# Editing a nanobody against an Aeromicrobium A/B barrel protein

The target was a stress-response A/B barrel domain-containing protein from Aeromicrobium, possibly one domain of a longer chain. The site was mostly helical, bordered by loops and a little strand.

Target sequence: MTQVVHTVLFELDPEQPDAVDAAVDALRALRSLPGVISMTVGPNVSPEGLAQGYTHALVAVFGSAADRDHYLTAPEHVAAVELLQPCLRHVAVVDVDVDVDVEA

Starting nanobody: EVQLLESGGGEVQPGGSLRLSCAASGFTLSSYGMHWYRQAPGKQREWVSTIITSGGTYYAESVKGRFTISRDNAKNTLYLQMSSLRAEDTAVYYCARSIWYDPDGTVWGQGTLVTVKP

Here is the predicted structure of the unmutated complex.
Amino acid sequence: MTQVVHTVLFELDPEQPDAVDAAVDALRALRSLPGVISMTVGPNVSPEGLAQGYTHALVAVFGSAADRDHYLTAPEHVAAVELLQPCLRHVAVVDVDVDVDVEA
Amino acid sequence: EVQLLESGGGEVQPGGSLRLSCAASGFTLSSYGMHWYRQAPGKQREWVSTIITSGGTYYAESVKGRFTISRDNAKNTLYLQMSSLRAEDTAVYYCARSIWYDPDGTVWGQGTLVTVKP
């Protein structure tokens, strides 16, 4: 079994606080979508000084690449993307495959 | 050529109403998330409202219950119905179309001035 860990870093514009709130709410609602094993969305609280402007992150685990692909086209995901646009300055996405072996 | 043209701004008394229009050309308006922003003198441009492709509507807290975003797909036009207007609503209002993969690809209108005065 190959799961996918989907990591998204957002730089959200602090001068658009209502847009940021709407976008974060829409992102959090995505955790209930089919194929999402787990999802965490929140502000960047790293103390290291290496944030490079990123203010928020989303980390999701999917049961497969197919689940991740279906999630990316879901109407709720499209809505979240559209709500990000008023406040999004930068975005970076990294997906990592994770083999999960089930021993008999 | 993708263009957005706002209209309907003007001077209004507190508590009054206005409807702003944003005529789109060069693209099908209902295929994109569409937004209203405003910029008061000396302030940063701020998000006001969004209508997403599926028809869902979203509002900044300061305008909830007073403003309604809508679209007329036959006229390829976006609207902002404003009611219970206040002095702090005075601003230039802009409509915008956004594209997820290119934040710098946002298309802006020219803006229309709304002035709320006694």

All structures and binding changes here were computed, not measured. Numbering is sequential along each chain, without an antibody scheme.

Initially, the binder's CDR loops lay along target residues Ala79 to Val91, while its framework met Pro86 and the stretch from Glu15 to Ala22. Each mutant was made from, and compared with, the parent sequence, meaning the best design so far.

## Thr50Ala + Tyr58Asp

Binder residues Thr50 and Tyr58, both in CDR2, rested against target Leu83. With these edits, computed binding went down sharply. No reliable pose emerged, perhaps because shortening one side chain and charging the other stripped the leucine of its cover.

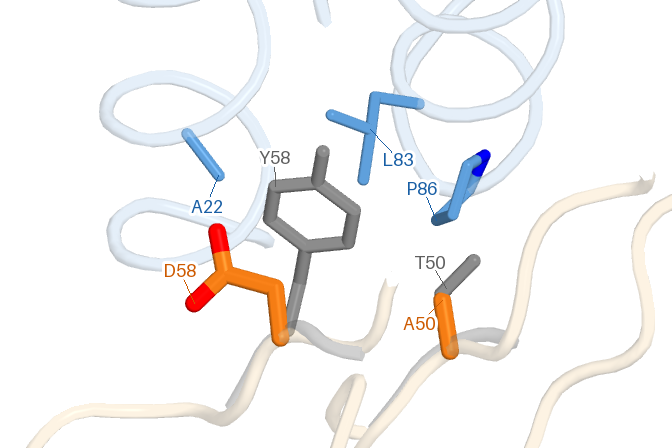
Thr50Ala + Tyr58Asp overlaid on the parent pose, with old side chains gray, new ones orange, and target Ala22, Leu83 and Pro86 blue. Dashes in these pictures mark polar contacts in a single prediction; the text follows the consensus of the predictions, so the two can differ.

## Thr53Lys + Tyr58Arg

In CDR2, Thr53 hydrogen-bonded to target Glu82 through both backbone and side chain, while Tyr58 covered Leu83. Computed binding fell a long way, and the binder's placement became uncertain. Lysine near glutamate looks attractive, but long, flexible cations probably could not reproduce the original close fit.

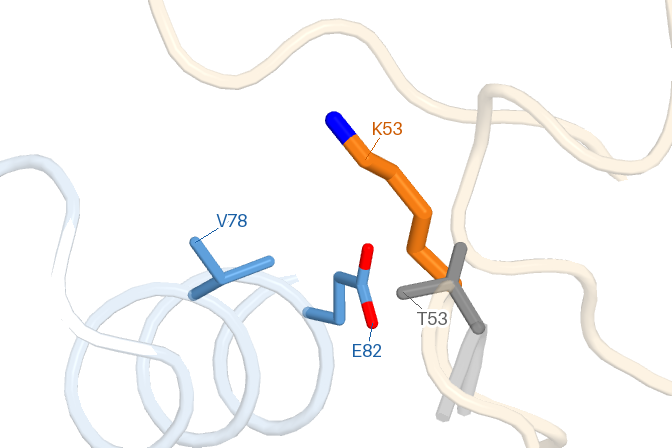
Thr53Lys beside target Val78 and Glu82.

## His35Val + Tyr58Ile

The binder's His35, in CDR1, lay against target Pro86, and Tyr58 against Leu83. Exchanging both rings for branched side chains sent computed binding steeply down. There was no trustworthy complex to inspect, but hydrophobicity alone seemed insufficient at one or both positions.

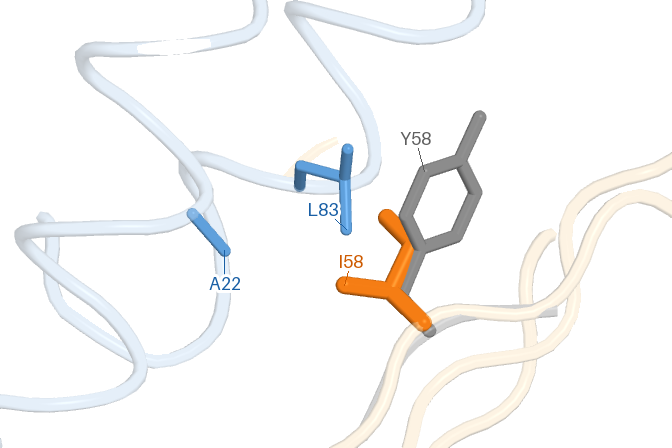
Tyr58Ile overlaid on the parent pose near target Ala22 and Leu83.

## Thr53Leu + Ile99Val

Binder Thr53 held target Glu82, whereas Ile99 in CDR3 only grazed Gln85. Computed binding dropped heavily, leaving the pose unresolved. Leucine has no hydroxyl to offer a carboxylate, which made position 53 the likelier cause.

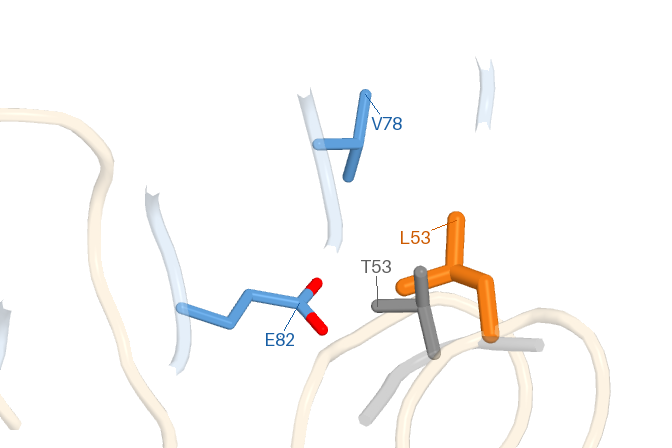
Thr53Leu with target Val78 and Glu82.

## Ile99Val

This mutant shortened only binder Ile99, at the fringe of target Gln85. Computed binding was essentially unchanged, and the starting design remained the parent sequence. Valine made the same glancing contact, so the preceding loss probably came from Thr53Leu.

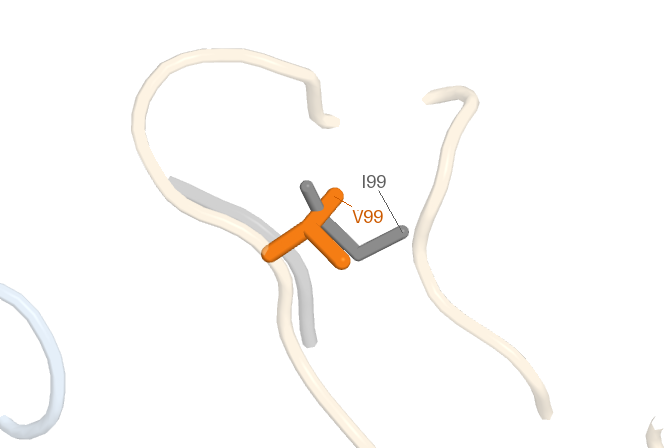
Ile99Val, with no target residue close enough to draw.

## Ser98Phe

Ser98, in the binder's CDR3, sat against target Gln85. With phenylalanine there, computed binding went up, and the edit was carried forward. The ring kept the Gln85 contact, and binder Tyr37 gained a hydrogen bond to the backbone of target Pro86. The larger side chain may have filled spare room and settled the neighboring framework.

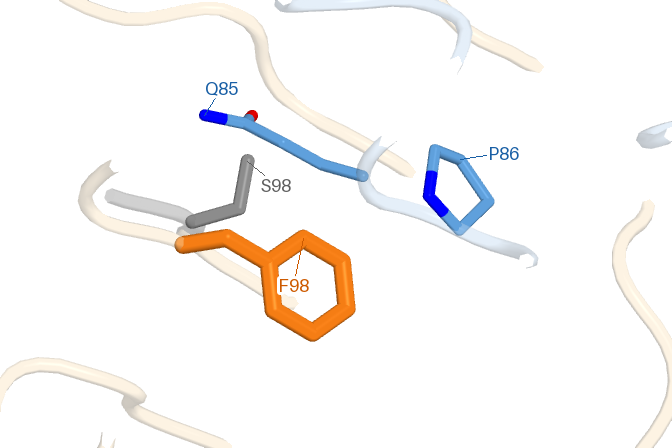
Ser98Phe beside target Gln85 and Pro86.

## Phe98Asp

The binder's new Phe98, lying on target Gln85, was changed to aspartate. Computed binding went far down, with no dependable pose. Since both serine and phenylalanine had been accommodated, the likely problem was burying a negative charge.

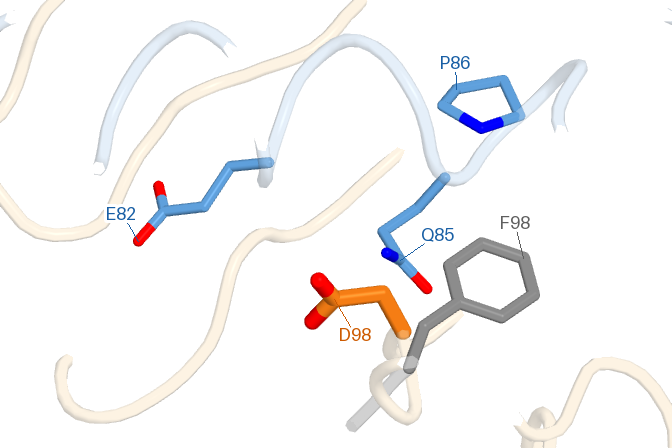
Phe98Asp near target Glu82, Gln85 and Pro86.

## Ile52Val

Binder Ile52, in CDR2, touched Ala79 and Glu82 on the target helix. Trimming it left computed binding about level, and the edit was not kept. Valine retained both contacts, suggesting that the extra carbon was dispensable. Binder His35 gained a hydrogen bond to target Gln85, and binder Tyr101 reached Val91, without evident benefit.

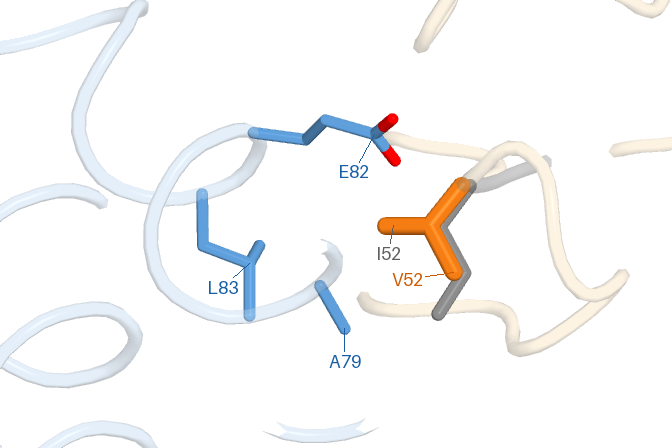
Ile52Val against target Ala79, Glu82 and Leu83.

## Ile52Thr + Phe98Ser

These edits replaced binder Ile52, on target Ala79 and Glu82, and reverted Phe98, on Gln85. Computed binding went down, although both new residues kept those partners. Giving up the phenylalanine's earlier gain could account for this, so the threonine's effect remained unclear.

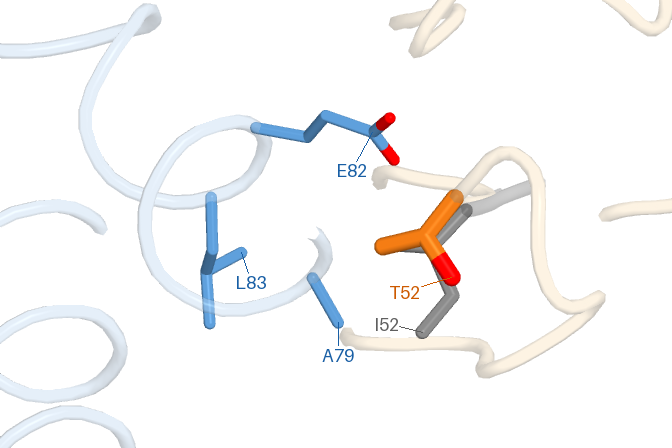
Ile52Thr with target Ala79, Glu82 and Leu83.

## Ile52Val + Trp100Pro

Binder Ile52 met target Ala79 and Glu82, while Trp100 in CDR3 spread across Val81, Leu88 and Val91. Computed binding rose, and both edits joined Phe98 in the parent sequence.

Val52 preserved its contacts, Pro100 merely brushed target Val81 and Gln85, and binder Tyr101 settled on Val91. Ile52Val alone had been neutral, even with that tyrosine contact, which pointed to proline or the combination. The contacts did not explain the gain, though proline may have stiffened CDR3 in a useful shape.

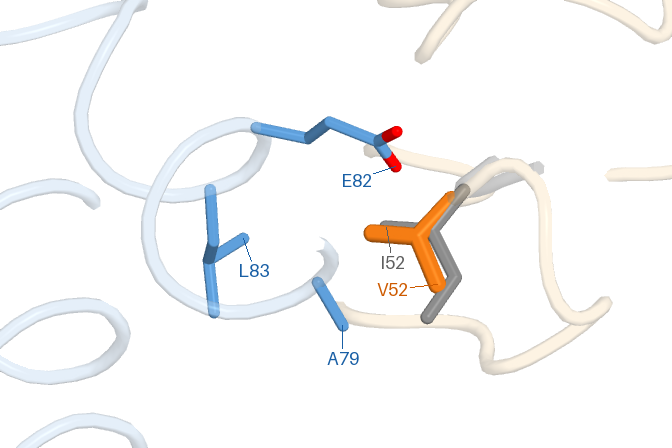
Ile52Val in the double mutant, beside target Ala79, Glu82 and Leu83.

## Gly33Tyr + Tyr58Phe

Gly33, in the binder's CDR1, just reached target Glu82, and Tyr58 leaned on Leu83. A large fall in computed binding followed, without a well-defined complex. Either added bulk at 33 or the missing hydroxyl at 58 could have been responsible.

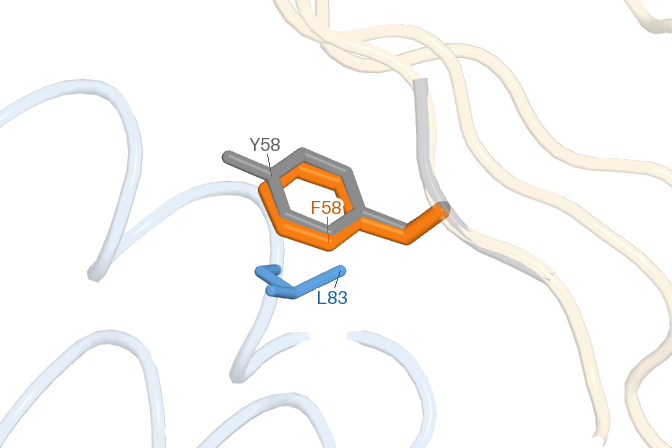
Tyr58Phe overlaid on the parent pose beside target Leu83.

## Gly33Leu

Here only binder Gly33, lightly touching target Glu82, was changed. Computed binding again went down sharply. The binder could not be placed reliably, plausibly because glycine let the helix approach more closely than leucine would allow.

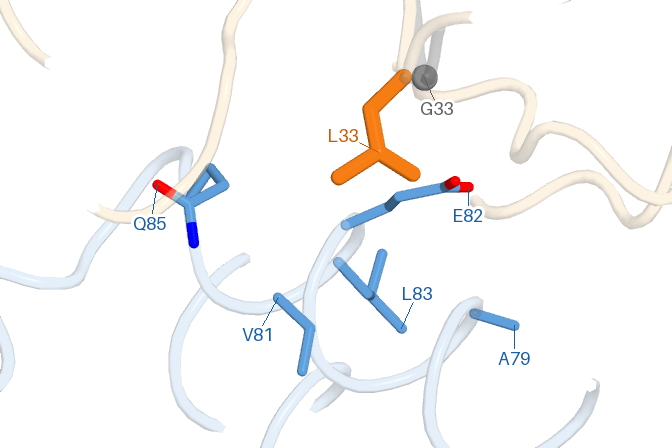
Gly33Leu overlaid on the parent pose among target Ala79, Val81, Glu82, Leu83 and Gln85.

## His35Leu + Pro100Ser

Binder His35 contacted target Pro86, and Pro100 skimmed Val81 and Gln85. The pair took computed binding far down and gave no convincing pose. Leucine may have been a poor substitute for the flat, polar histidine, or serine may have loosened CDR3; neither was tested alone.

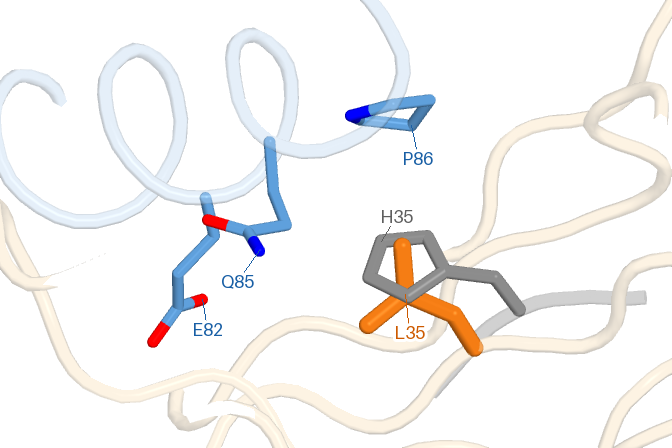
His35Leu near target Glu82, Gln85 and Pro86.

## Gly33Pro + Tyr58Met

In the parent sequence, Gly33 bordered target Glu82 and Tyr58 covered Leu83. Computed binding fell steeply, and the docking became uncertain. Proline could have distorted CDR1 or crowded the helix, while methionine lacked the tyrosine's flat face.

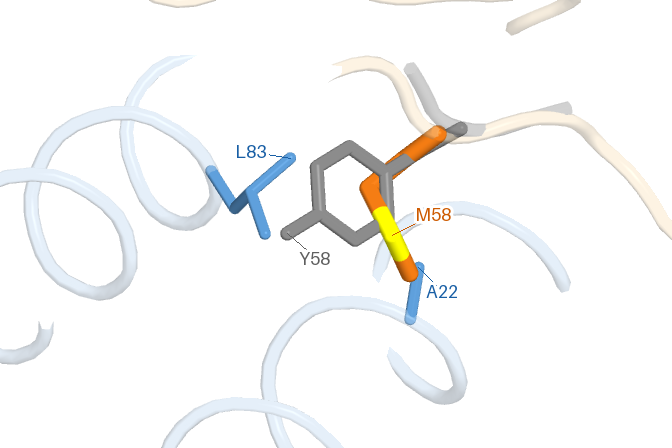
Tyr58Met with target Ala22 and Leu83.

## Gly33Tyr

Tyrosine again replaced binder Gly33 beside target Glu82, now with Tyr58 intact. Computed binding went down heavily, with no settled pose, consistent with crowding. This edit was thus enough to explain the loss with Gly33Tyr + Tyr58Phe, leaving the value of the Tyr58 hydroxyl unknown.

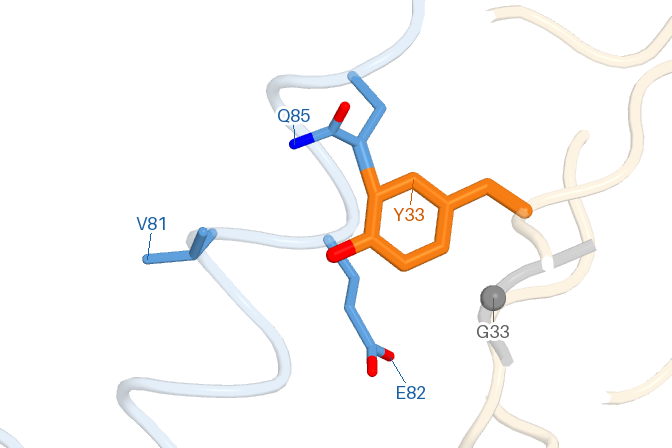
Gly33Tyr beside target Val81, Glu82 and Gln85.

## Val52Trp + Pro100Trp

Binder Val52 sat on target Ala79 and Glu82, and Pro100 lay at the edge of Val81 and Gln85. With tryptophan at both, computed binding dropped greatly and no credible arrangement was found. Earlier designs had accommodated Trp100, so excess bulk at 52 was the stronger suspect.

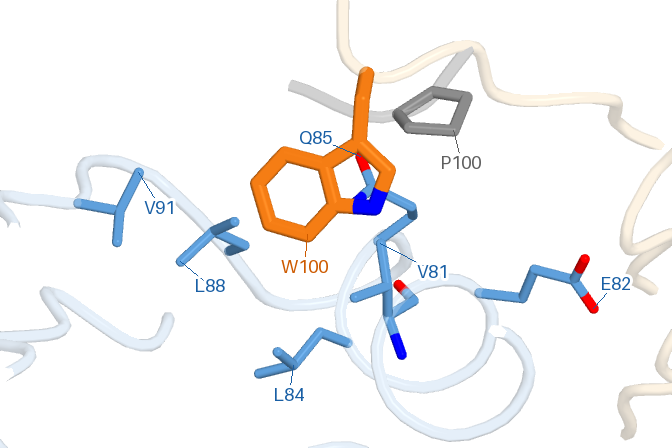
Pro100Trp overlaid on the parent pose near target Val81, Leu84, Gln85, Leu88 and Val91.

## Val52Asn

This edit put an amide where binder Val52 met target Ala79 and Glu82. Computed binding went a long way down, and the pose was indeterminate. The alanine methyl and the glutamate's aliphatic stem probably offered little to repay desolvating asparagine.

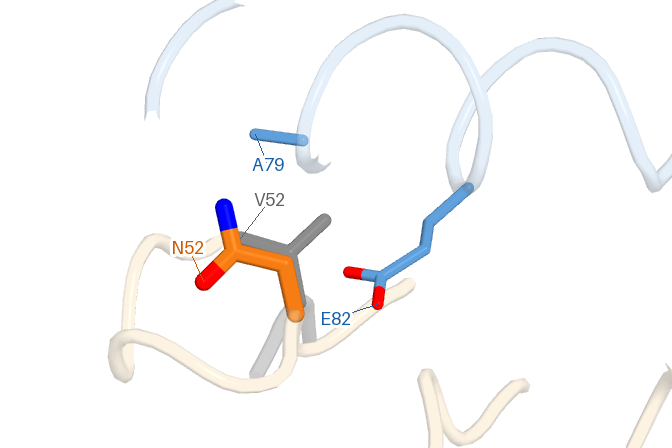
Val52Asn against target Ala79 and Glu82.

## Ile99Val + Asp104Glu

In the binder's CDR3, Ile99 grazed target Gln85 and Asp104 had no persistent target partner. Computed binding went up, and both edits were kept. Val99 remained marginal and Glu104 made no lasting contact, so the interface offered no explanation. Ile99Val had been neutral in the starting design, hinting at Asp104Glu, but the loop had since changed and the credit could not be assigned.

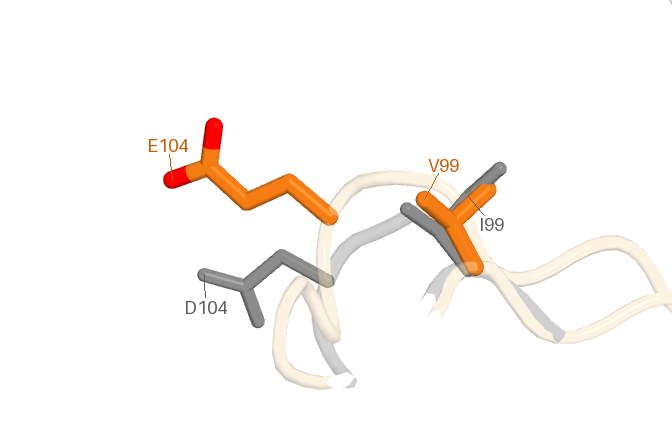
Ile99Val + Asp104Glu, with no target residue near enough to draw.

## Ile52Val + Ser98Phe + Ile99Val + Trp100Pro + Asp104Glu

The best design overall carried these five edits. Its computed binding was far above that of the start, and its interface was confidently predicted.

Final nanobody: EVQLLESGGGEVQPGGSLRLSCAASGFTLSSYGMHWYRQAPGKQREWVSTIVTSGGTYYAESVKGRFTISRDNAKNTLYLQMSSLRAEDTAVYYCARFVPYDPEGTVWGQGTLVTVKP

In this model, binder Phe98 lay across target Gln85 and Pro86, and Pro100 touched Val81. Binder Tyr101 made a backbone hydrogen bond with target Gln85 and covered Val81, Leu88 and Val91, much of the patch once occupied by Trp100.

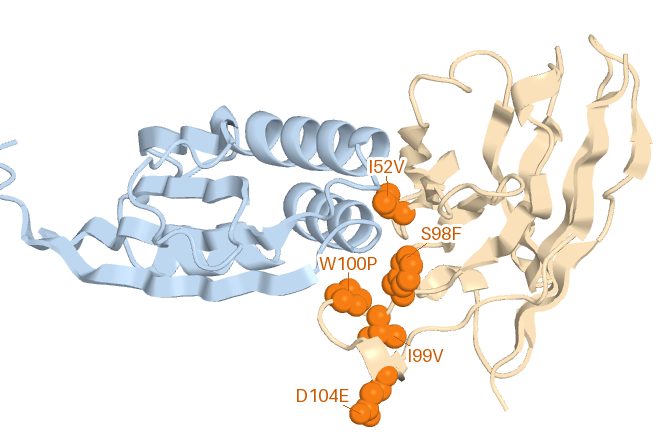
The final complex, with the target pale blue, the binder pale orange, and side chains that differ from the start as orange spheres.

## What this target wants from a binder

The predictions favored a close fit along the target helix. That meant glycine at binder position 33, a modest aliphatic residue such as valine or isoleucine at 52, and Thr53 hydrogen-bonding to target Glu82. Binder Thr50 and Tyr58 covered target Leu83, and His35 met Pro86. These three seem worth keeping, although they were changed only in double mutants.

The framework contacts went untested. Binder Tyr37 and Trp47 engaged target Pro86, while Arg45, Trp47 and Ala60 held the region from Gln16 to Ala22.

In CDR3, the models preferred phenylalanine at 98 and, alongside Val52, proline at 100, with Tyr101 over the target's hydrophobic patch. Val99 and Glu104 were favored together, for reasons unknown.

The predictions argued most directly against bulk at binder position 33, asparagine at 52 and negative charge at 98. Less directly, they disfavored a large ring at 52 and loss of the hydroxyl at 53.